Side-chain substitutions in an antibody Fv directed at a bacterial EIIA domain

A site that mixes nonpolar side chains with histidines and charged groups poses a chemical problem: a binder must cover the hydrophobic surface without leaving polar atoms cut off from both water and a partner. The site studied here was of this kind and lay on the EIIA type-1 domain of the beta-glucoside-specific EIIBCA component of the Bacillus subtilis phosphotransferase system. All structures and outcomes were computed, so statements about binding reflect predicted interface quality, untested by experiment.

Target sequence: DGVFSAGVMGKGFAIEPEEGEVVSPVRGSVTTIFKTKHAIGITSDQGAEILIHIGLDTVKLEGQWFTAHIKEGDKVAPGDPLVSFDLEQIKAAGYDVITPVIVTN

Starting Fv: VH: EVQLVQSGAEVKKPGSSVKVSCKASGYTSTNNFISWVRQAPGQGLEWMGEINLKDGDTYYAQKFQGRVTITADESTSTAYMELSSLRSEDTAVYYCARQRLGEENRYYWGQGTLVTVSS VL: NFMLTQPHSVSESPGKTVTISCTRSSGNIFFSSVQWYQQRPGSAPTTVIYRGDELASGVPDRFSGSIDSSSNSASLTISGLKTEDEADYYCQSGSDFERYTVFGGGTKLTVL

This is the structural model for those sequences.
């Protein structure tokens, strides 16, 4: 909900989350849910490829404090929950939780 | 204040192994990783791998996969790096470092351990 | 995987400002924390900047870091340059999706 423009690779933004849940920004399908669940790929109905990366360096958590609510191939609509994460524990472990949202194509 | 104290310099023959220790003293946080980084004479820093002290889980740079083993003893807060099949190009200063951000901006490097590989 | 490219050397006069760049070859520099390390001859590296722009304890505030996502790069800026700042500087960042870490090639700063 705290949206601002970042200018990353020409298209994208970053969110500083206040709650530990990421929802779909678009109608489309889940193309990738990373094994560690810190990043999600969605292809929109219009063909935009979107990558959501929860926090920085969070791959090192190896899935700890992340719970996926979708799997690859799932159809999603705006607002559908994708991944829940324990915001407080991740921050306490020293990770930045800023969440880039990037259009990759 | 957290300090990383490494074992002393070593001279090794080609084909042998070396095991360098790195003891963390002072305060440590729960998700604490120890990384190993080497620096050959006149060269830059080269990351070798890491271990999570909490659970012993490791990840190695592809270049060193199969030759490096990183271990830890949680009870003594000590990490170890063993590099096998040593060659002369492995001559370097080997550093341990805490590579992830801890509480209160703590980024720490050990003092370095010179390993010389010569025949 | 990716590379972090730094200029091999930079030089500048005392009192002036220098900026050292660190350009990531692929992936997105914004997905990982960028650290900067200072290494004086014969010494272990020490951290000066973490998380791209946060100053490590004990480091003078004339050091600063920034991230430019449009150029996929990070920068270390040192203002009010002093002869004691003469050192090698390395940037470091992690992979977007795996646990490996990359260091930049290093930059020798000479204060003339």
């Amino acid at each position: 909900d705290g949206v601002f423009s970042a200018g990353v690779m020409g298209k994208g933004f970053a969110i500083e989350p206040e709650e530990g849940e990421v929802v779909s920004p678009v109608r489309g399908s889940v193309t990738t849910i990373f094994k560690t669940k810190h990043a999600i790929g969605i292809t929109s109905d219009q063909g935009a490829e979107i990558l959501i990366h929860i926090g920085l360096d969070t791959v090192k958590l190896e899935g700890q404090w992340f719970t996926a609510h979708i799997k690859e191939g799932d159809k999603v609509a705006p607002g559908d929950p994708l991944v829940s994460f324990d915001l407080e524990q991740i921050k306490a472990a020293g990770y930045d939780v800023i969440t880039p949202v990037i259009v990759t194509n | 204040e957290v300090q990383l104290v490494q074992s002393g310099a070593e001279v090794k023959k080609p084909g042998s192994s070396v095991k360098v220790s790195c003891k963390a003293s002072g305060y440590t946080s729960t998700n604490n990783f120890i990384s190993w980084v080497r620096q050959a004479p006149g060269q830059g820093l080269e990351w070798m791998g890491e271990i999570n002290l909490k659970d012993g889980d490791t990840y190695y740079a592809q270049k060193f996969q199969g030759r490096v083993t990183i271990t830890a003893d949680e009870s003594t807060s000590t990490a170890y790096m063993e590099l096998s099949s040593l060659r002369s190009e492995d001559t370097a200063v080997y550093y341990c470092a805490r590579q992830r951000l801890g509480e209160e901006n703590r980024y720490y490097w050990g003092q370095g351990t010179l390993v010389t590989v010569s025949s | 995987n990716f590379m972090l490219t730094q200029p091999h050397s930079v030089s500048e006069s005392p009192g002036k400002t220098v900026t050292i760049s660190c350009t990531r070859s692929s992936g997105n520099i914004f997905f990982s924390s960028v650290q900067w390390y200072q290494q004086r001859p014969g010494s272990a590296p020490t951290t000066v900047i973490y998380r791209g722009d946060e100053l490590a304890s004990g480091v003078p505030d004339r050091f600063s870091g920034s991230i430019d996502s449009s150029s996929n790069s990070a920068s270390l800026t040192i203002s009010g340059l002093k002869t004691e700042d003469e050192a090698d500087y390395y940037c470091q960042s992690g992979s977007d999706f795996e646990r490996y870490t990359v260091f930049g090639g290093g930059t020798k700063l000479t204060v003339l």

Numbering is sequential along each chain and follows no antibody scheme. Binder residues are marked VH or VL, and all others belong to the target. A script chose the substitutions, making each candidate from the best design so far.

The predicted grip of the VL D96L variant, altered in CDR-L3, was about that of the starting design, which was retained. VL Asp96 had hydrogen-bonded to target His38 and His53 through its backbone, and leucine did the same. Main-chain bonding probably explained why an acid and a hydrocarbon served equally well.

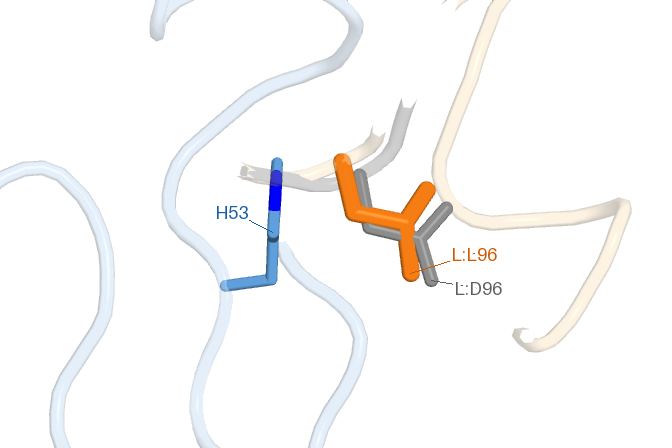
VL D96L beside target His53, with the old side chain in gray, the new one in orange and the target in blue. The close-ups each come from a single predicted structure, whose polar contacts are dashed; a bond that most other predictions lack is treated as absent in the text.

What VH N105L, VL N28F and VL D96S together did to predicted binding was strengthen it, and all three were carried forward. In CDR-L1, VL Asn28 had only grazed target Met9 and Ile102, whereas phenylalanine lay against Ile102 and Thr104. VL Phe30 also reached Ile102, although VL Phe97 lost its packing with His53. In CDR-H3, VH Leu105 brushed Gly94 and Tyr95 where asparagine had made no lasting contact, and VL Ser96 kept the backbone bonds. Added nonpolar burial was a plausible cause, but no substitution could be credited individually.

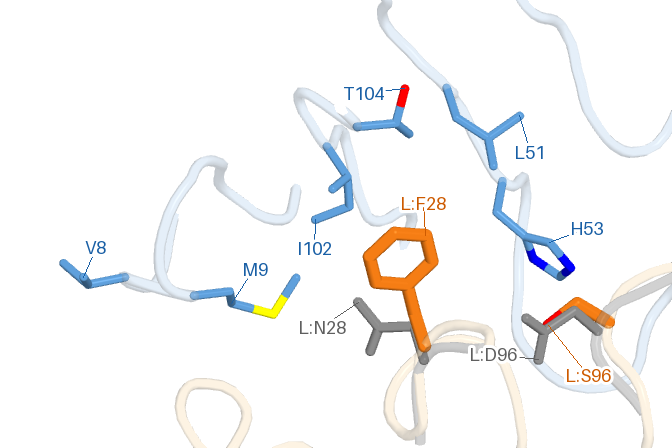
VL D96S and VL N28F with target Val8, Met9, Leu51, His53, Ile102 and Thr104.

In silico, the affinity of the CDR-L3 variant VL R99H was on par with the best design so far, and arginine stayed. Histidine kept the packing against target Lys60 but gave up the salt bridge to Glu62. That glutamate instead took hydrogen bonds from VH Asn52 and VH Tyr59, which may have offset the lost charge pair.

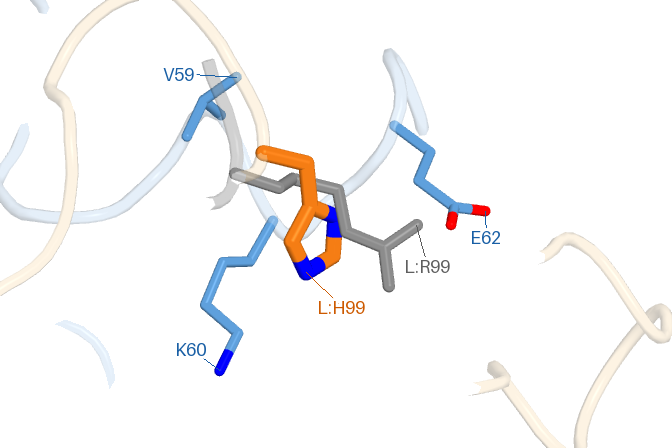
VL R99H with target Val59, Lys60 and Glu62.

With VH R106G, in CDR-H3, the modelled hold on the target was essentially unchanged, and the substitution was not kept. Neither side chain engaged the target consistently. Elsewhere, a new main-chain hydrogen bond between VH Gly102 and target Ala93 came with the loss of packing between VL Arg99 and Lys60, among shifts that apparently balanced out.

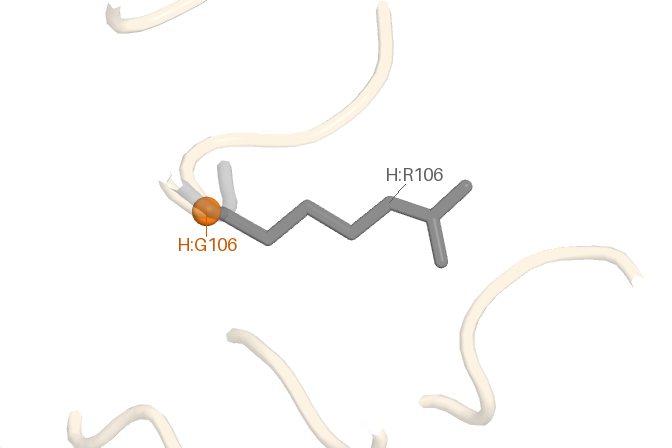
VH R106G, with no target residue near enough to be drawn.

Had VL S33V, in CDR-L1, been adopted, the best design so far would have been roughly matched in predicted binding, so serine remained. VL Ser33 had hydrogen-bonded to target Asp57 through both backbone and hydroxyl. Valine kept the backbone bond and added packing against Leu56, while VL Ser32 supplied another bond to Asp57. The candidate appeared to trade a polar contact for a nonpolar one of similar worth.

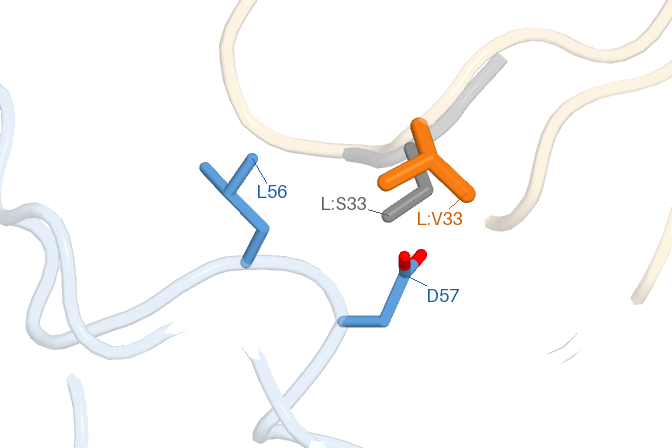
VL S33V with target Leu56 and Asp57.

Relative to the best design so far, the candidate with VH L101I, VH L105H and VL R51V was predicted to bind worse, and it was dropped. The two CDR-H3 leucines had skimmed the target between Ala93 and Tyr95, and VL Arg51 in CDR-L2 had hydrogen-bonded to the Gly94 backbone. A valine side chain cannot make that bond, but the complex could not be modelled reliably, and the cause remained open.

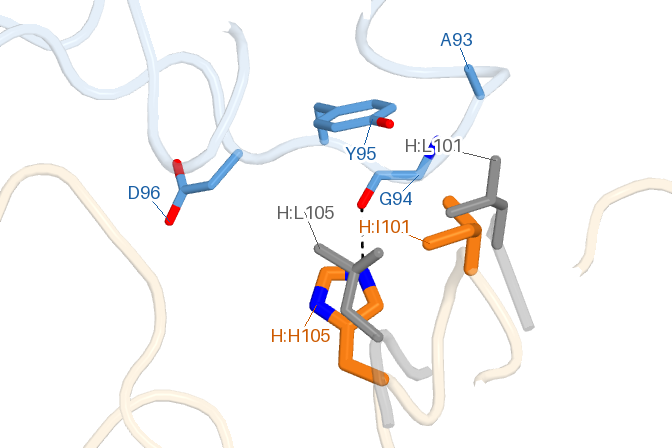
VH L101I and VH L105H with target Ala93, Gly94, Tyr95 and Asp96.

The computed grip of the VL S33T variant tightened, and it became the best design so far. Threonine preserved both the backbone and side-chain hydrogen bonds to target Asp57 while packing against Leu56 and Asp57, although VL Phe30 lost contact with Met9 and Ile102. Serine had offered a hydroxyl and valine a branched nonpolar surface. Threonine probably did better because it offered both to a target loop in which a leucine adjoins an aspartate.

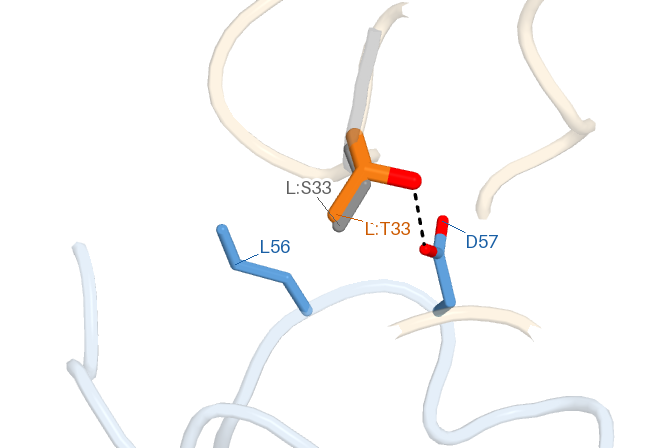
VL S33T with target Leu56 and Asp57.

The joint effect of VL F28N, VL T33S and VL R99G on predicted binding was to weaken it greatly, and none was kept. The candidate removed the ring that had covered target Ile102 and Thr104, the methyl group beside Leu56, and the arginine paired with Glu62. No dependable binding geometry emerged, so the loss could not be apportioned.

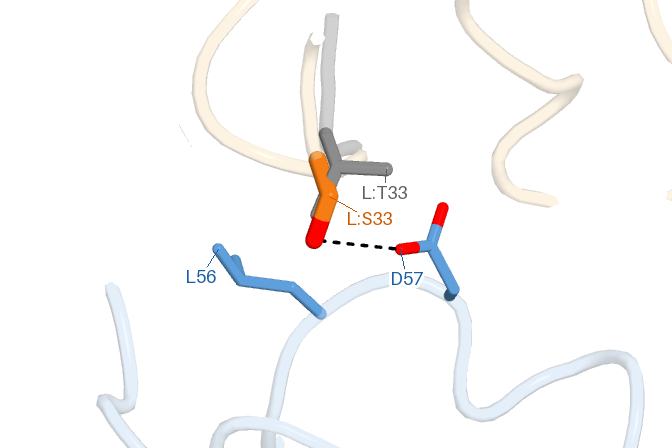
VL T33S with target Leu56 and Asp57.

In silico, affinity declined steeply from the best design so far with VH L101N, VH E103N and VL F97V, which were discarded. In CDR-L3, VL Phe97 had rested against target Phe34, whereas the two CDR-H3 residues had made only glancing contact around Gly94. Losing an aromatic pairing may have mattered, but the candidate's placement was too uncertain to show this.

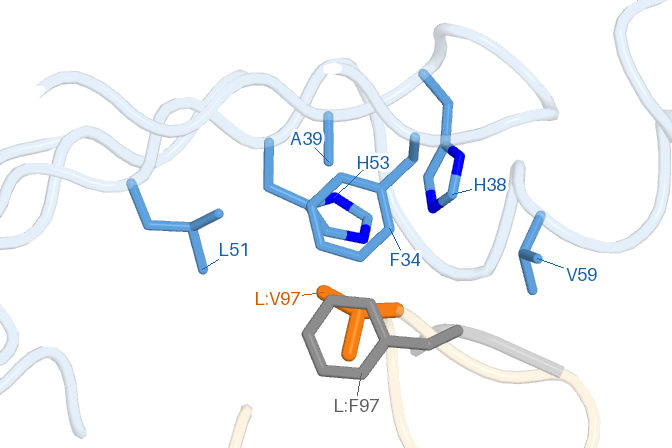
VL F97V with target Phe34, His38, Ala39, Leu51, His53 and Val59.

With VH F33H, in CDR-H1, the predicted hold was about the same, and phenylalanine was retained. Its ring had lain along target Lys60, while histidine only brushed Lys60 and Glu62. A new hydrogen bond from VH Asn31 to Tyr95 and a salt bridge from VH Arg100 to Asp57 may have compensated for this and for a lost bond between VH Lys54 and Gln64.

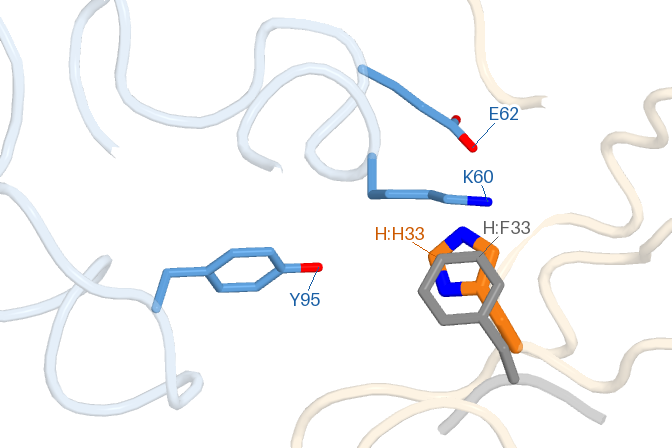
VH F33H with target Lys60, Glu62 and Tyr95.

Had VL T33S, VL F97M and VL R99D gone ahead, they would have given a weaker predicted binder than the best design so far, which therefore stood. Serine still bonded to target Asp57 but no longer packed against it or Leu56. Methionine maintained contact with Phe34, and aspartate formed a salt bridge with Lys60 in place of arginine's with Glu62. Since serine alone had already compared unfavorably with threonine, that reversion probably contributed, though the other effects were unresolved.

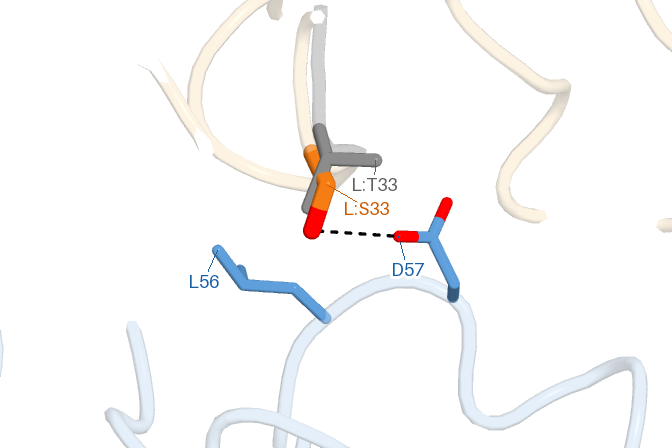
VL T33S beside target Leu56 and Asp57.

Relative to the best design so far, the CDR-L1 variant VL F31Q was expected to bind far worse and was rejected. VL Phe31 had sat against Leu51, His53, Pro100 and Ile102 on the target's strands and made a main-chain hydrogen bond with Asp57. Glutamine retained only the Ile102 contact. A flexible amide seemed a poor replacement for a flat ring on this largely nonpolar patch, and new VH contacts did not make up the difference.

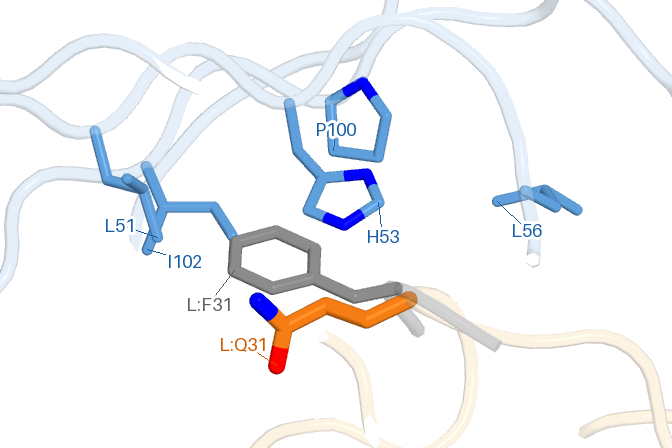
VL F31Q with target Leu51, His53, Leu56, Pro100 and Ile102.

The modelled grip of the VH L101N variant loosened sharply, so leucine stayed. VH Leu101 had made only light contact with target Gly94 and Tyr95, and the variant could not be placed with confidence, so the contacts did not explain the size of the loss. Leucine may have supported the shape of CDR-H3. This substitution alone could also have accounted for the earlier decline seen with VH E103N and VL F97V.

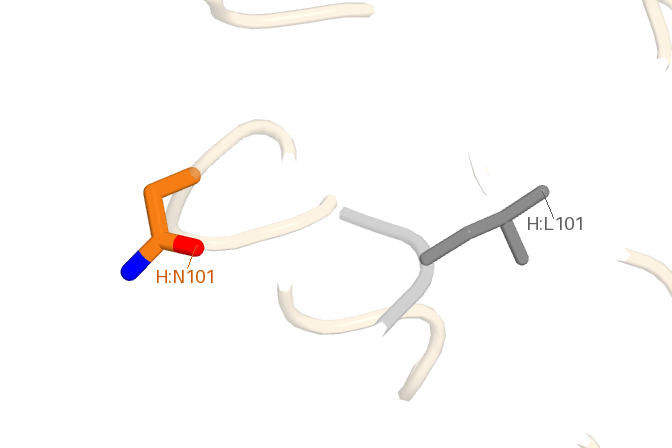
VH L101N, with the old binder laid onto the new pose and no target residue close enough to be drawn.

What VL F30V, in CDR-L1, did to computed binding was strengthen it, and valine was carried forward. Phenylalanine had packed against target Phe4 and Pro100, while valine kept Pro100 and met Met9 instead. The compact side chain may have fitted this nonpolar surface more comfortably, although the exchange of partners did not by itself explain the gain.

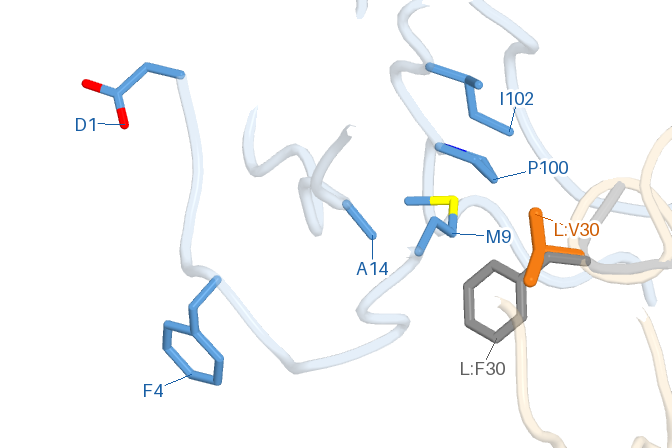
VL F30V with target Phe4, Met9, Ala14, Pro100 and Ile102.

In silico, the affinity of the VL F31Y variant fell far below that of the best design so far, and phenylalanine was kept. Tyrosine preserved the packing against target Leu51, His53, Pro100 and Ile102 and the main-chain bond to Asp57, and even added a hydrogen bond to the Leu51 backbone. The contacts thus gave no reason for the decline. Possibly, fitting the hydroxyl into the patch and stripping it of water cost more than the new bond returned.

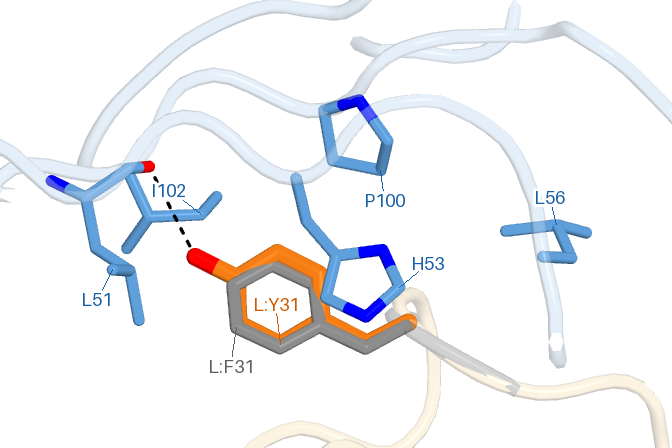
VL F31Y with target Leu51, His53, Leu56, Pro100 and Ile102.

With VH F33H, VL F31L and VL G94H, the predicted hold loosened, and the candidate was set aside. VH His33 still packed against target Lys60, and VL His94 in CDR-L3 reached Asp57, where glycine had had no stable partner. However, VL Leu31 lost both Leu51 and the main-chain bond to Asp57, while VL Phe28 lost Thr104 and VL Val30 lost Pro100. Leucine may have underfilled the patch and unsettled CDR-L1, but its effect was not isolated.

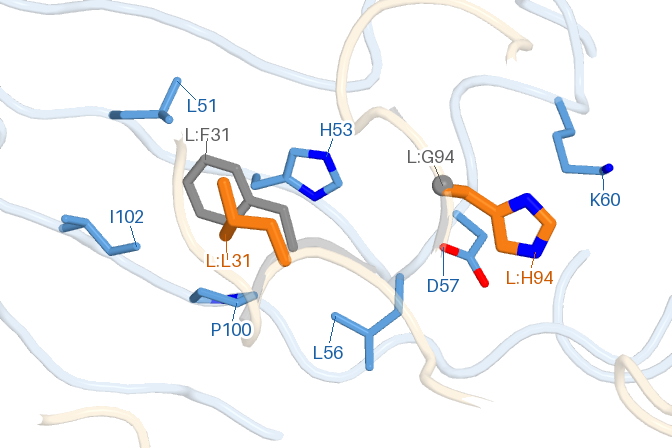
VL F31L and VL G94H with target Leu51, His53, Leu56, Asp57, Lys60, Pro100 and Ile102.

Had VH F33D, VL F31N and VL R51F been adopted, predicted binding would have fallen far short of the best design so far, which was left unchanged. They removed the rings lying against target Lys60 and the strand patch, along with the arginine that bonded to Gly94. No trustworthy model of the complex resulted. The decline agreed with the other replacements of VL Phe31 but could not be assigned to that position alone.

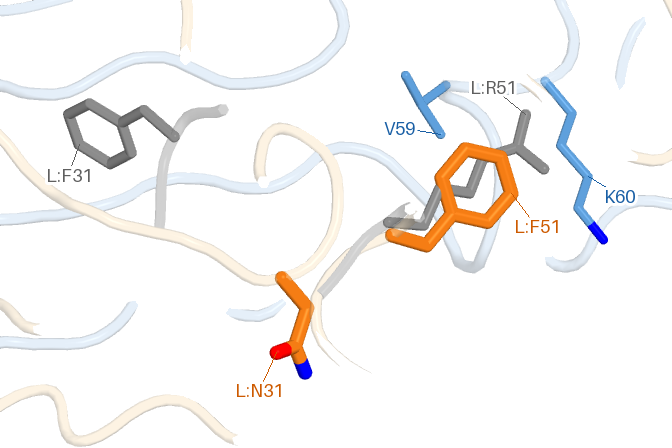
VL F31N and VL R51F with target Val59 and Lys60, the old binder being laid onto the new pose.

The best design overall carried VH N105L together with VL N28F, F30V, S33T and D96S. It was predicted to bind far better than the starting Fv, with moderate confidence in the modelled interface.

Final Fv: VH: EVQLVQSGAEVKKPGSSVKVSCKASGYTSTNNFISWVRQAPGQGLEWMGEINLKDGDTYYAQKFQGRVTITADESTSTAYMELSSLRSEDTAVYYCARQRLGEELRYYWGQGTLVTVSS VL: NFMLTQPHSVSESPGKTVTISCTRSSGFIVFSTVQWYQQRPGSAPTTVIYRGDELASGVPDRFSGSIDSSSNSASLTISGLKTEDEADYYCQSGSSFERYTVFGGGTKLTVL

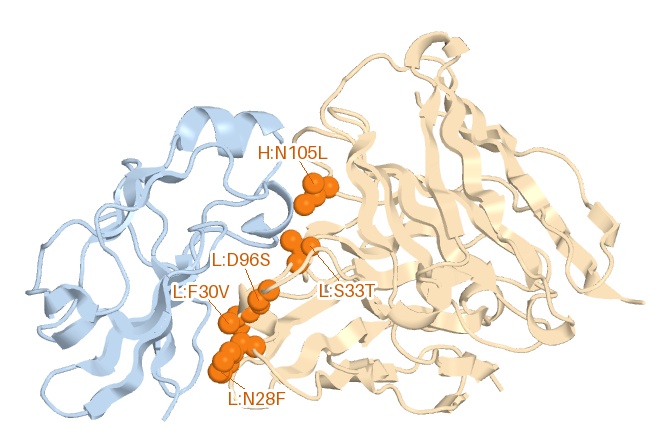
The whole final complex, with the target in pale blue, the binder in pale orange and side chains that differ from the start as orange spheres.

Taken together, the predictions favored an interface carried by CDR-L1. They called for phenylalanine at VL 31 against target Leu51, His53, Pro100 and Ile102, a compact nonpolar valine at VL 30 beside Met9 and Pro100, and threonine at VL 33 to pack against Leu56 while hydrogen-bonding to Asp57. An aromatic ring at VL 28 over Ile102 and Thor104 was also favored, though only as part of a group. Outside that loop, leucine at VH 101 was strongly preferred to asparagine. VL Arg51 near Gly94 and VL Phe97 on Phe34 seemed worth keeping, on the weaker evidence of combined substitutions.

There was more latitude at VL 96, which bonded through its backbone, and at VH 106, and histidine was tolerated at VH 33 or VL 99 beside Lys60 and Glu62. The predictions argued most clearly against a small polar residue at VH 101 and against every tested replacement of VL Phe31, even one that added only a hydroxyl.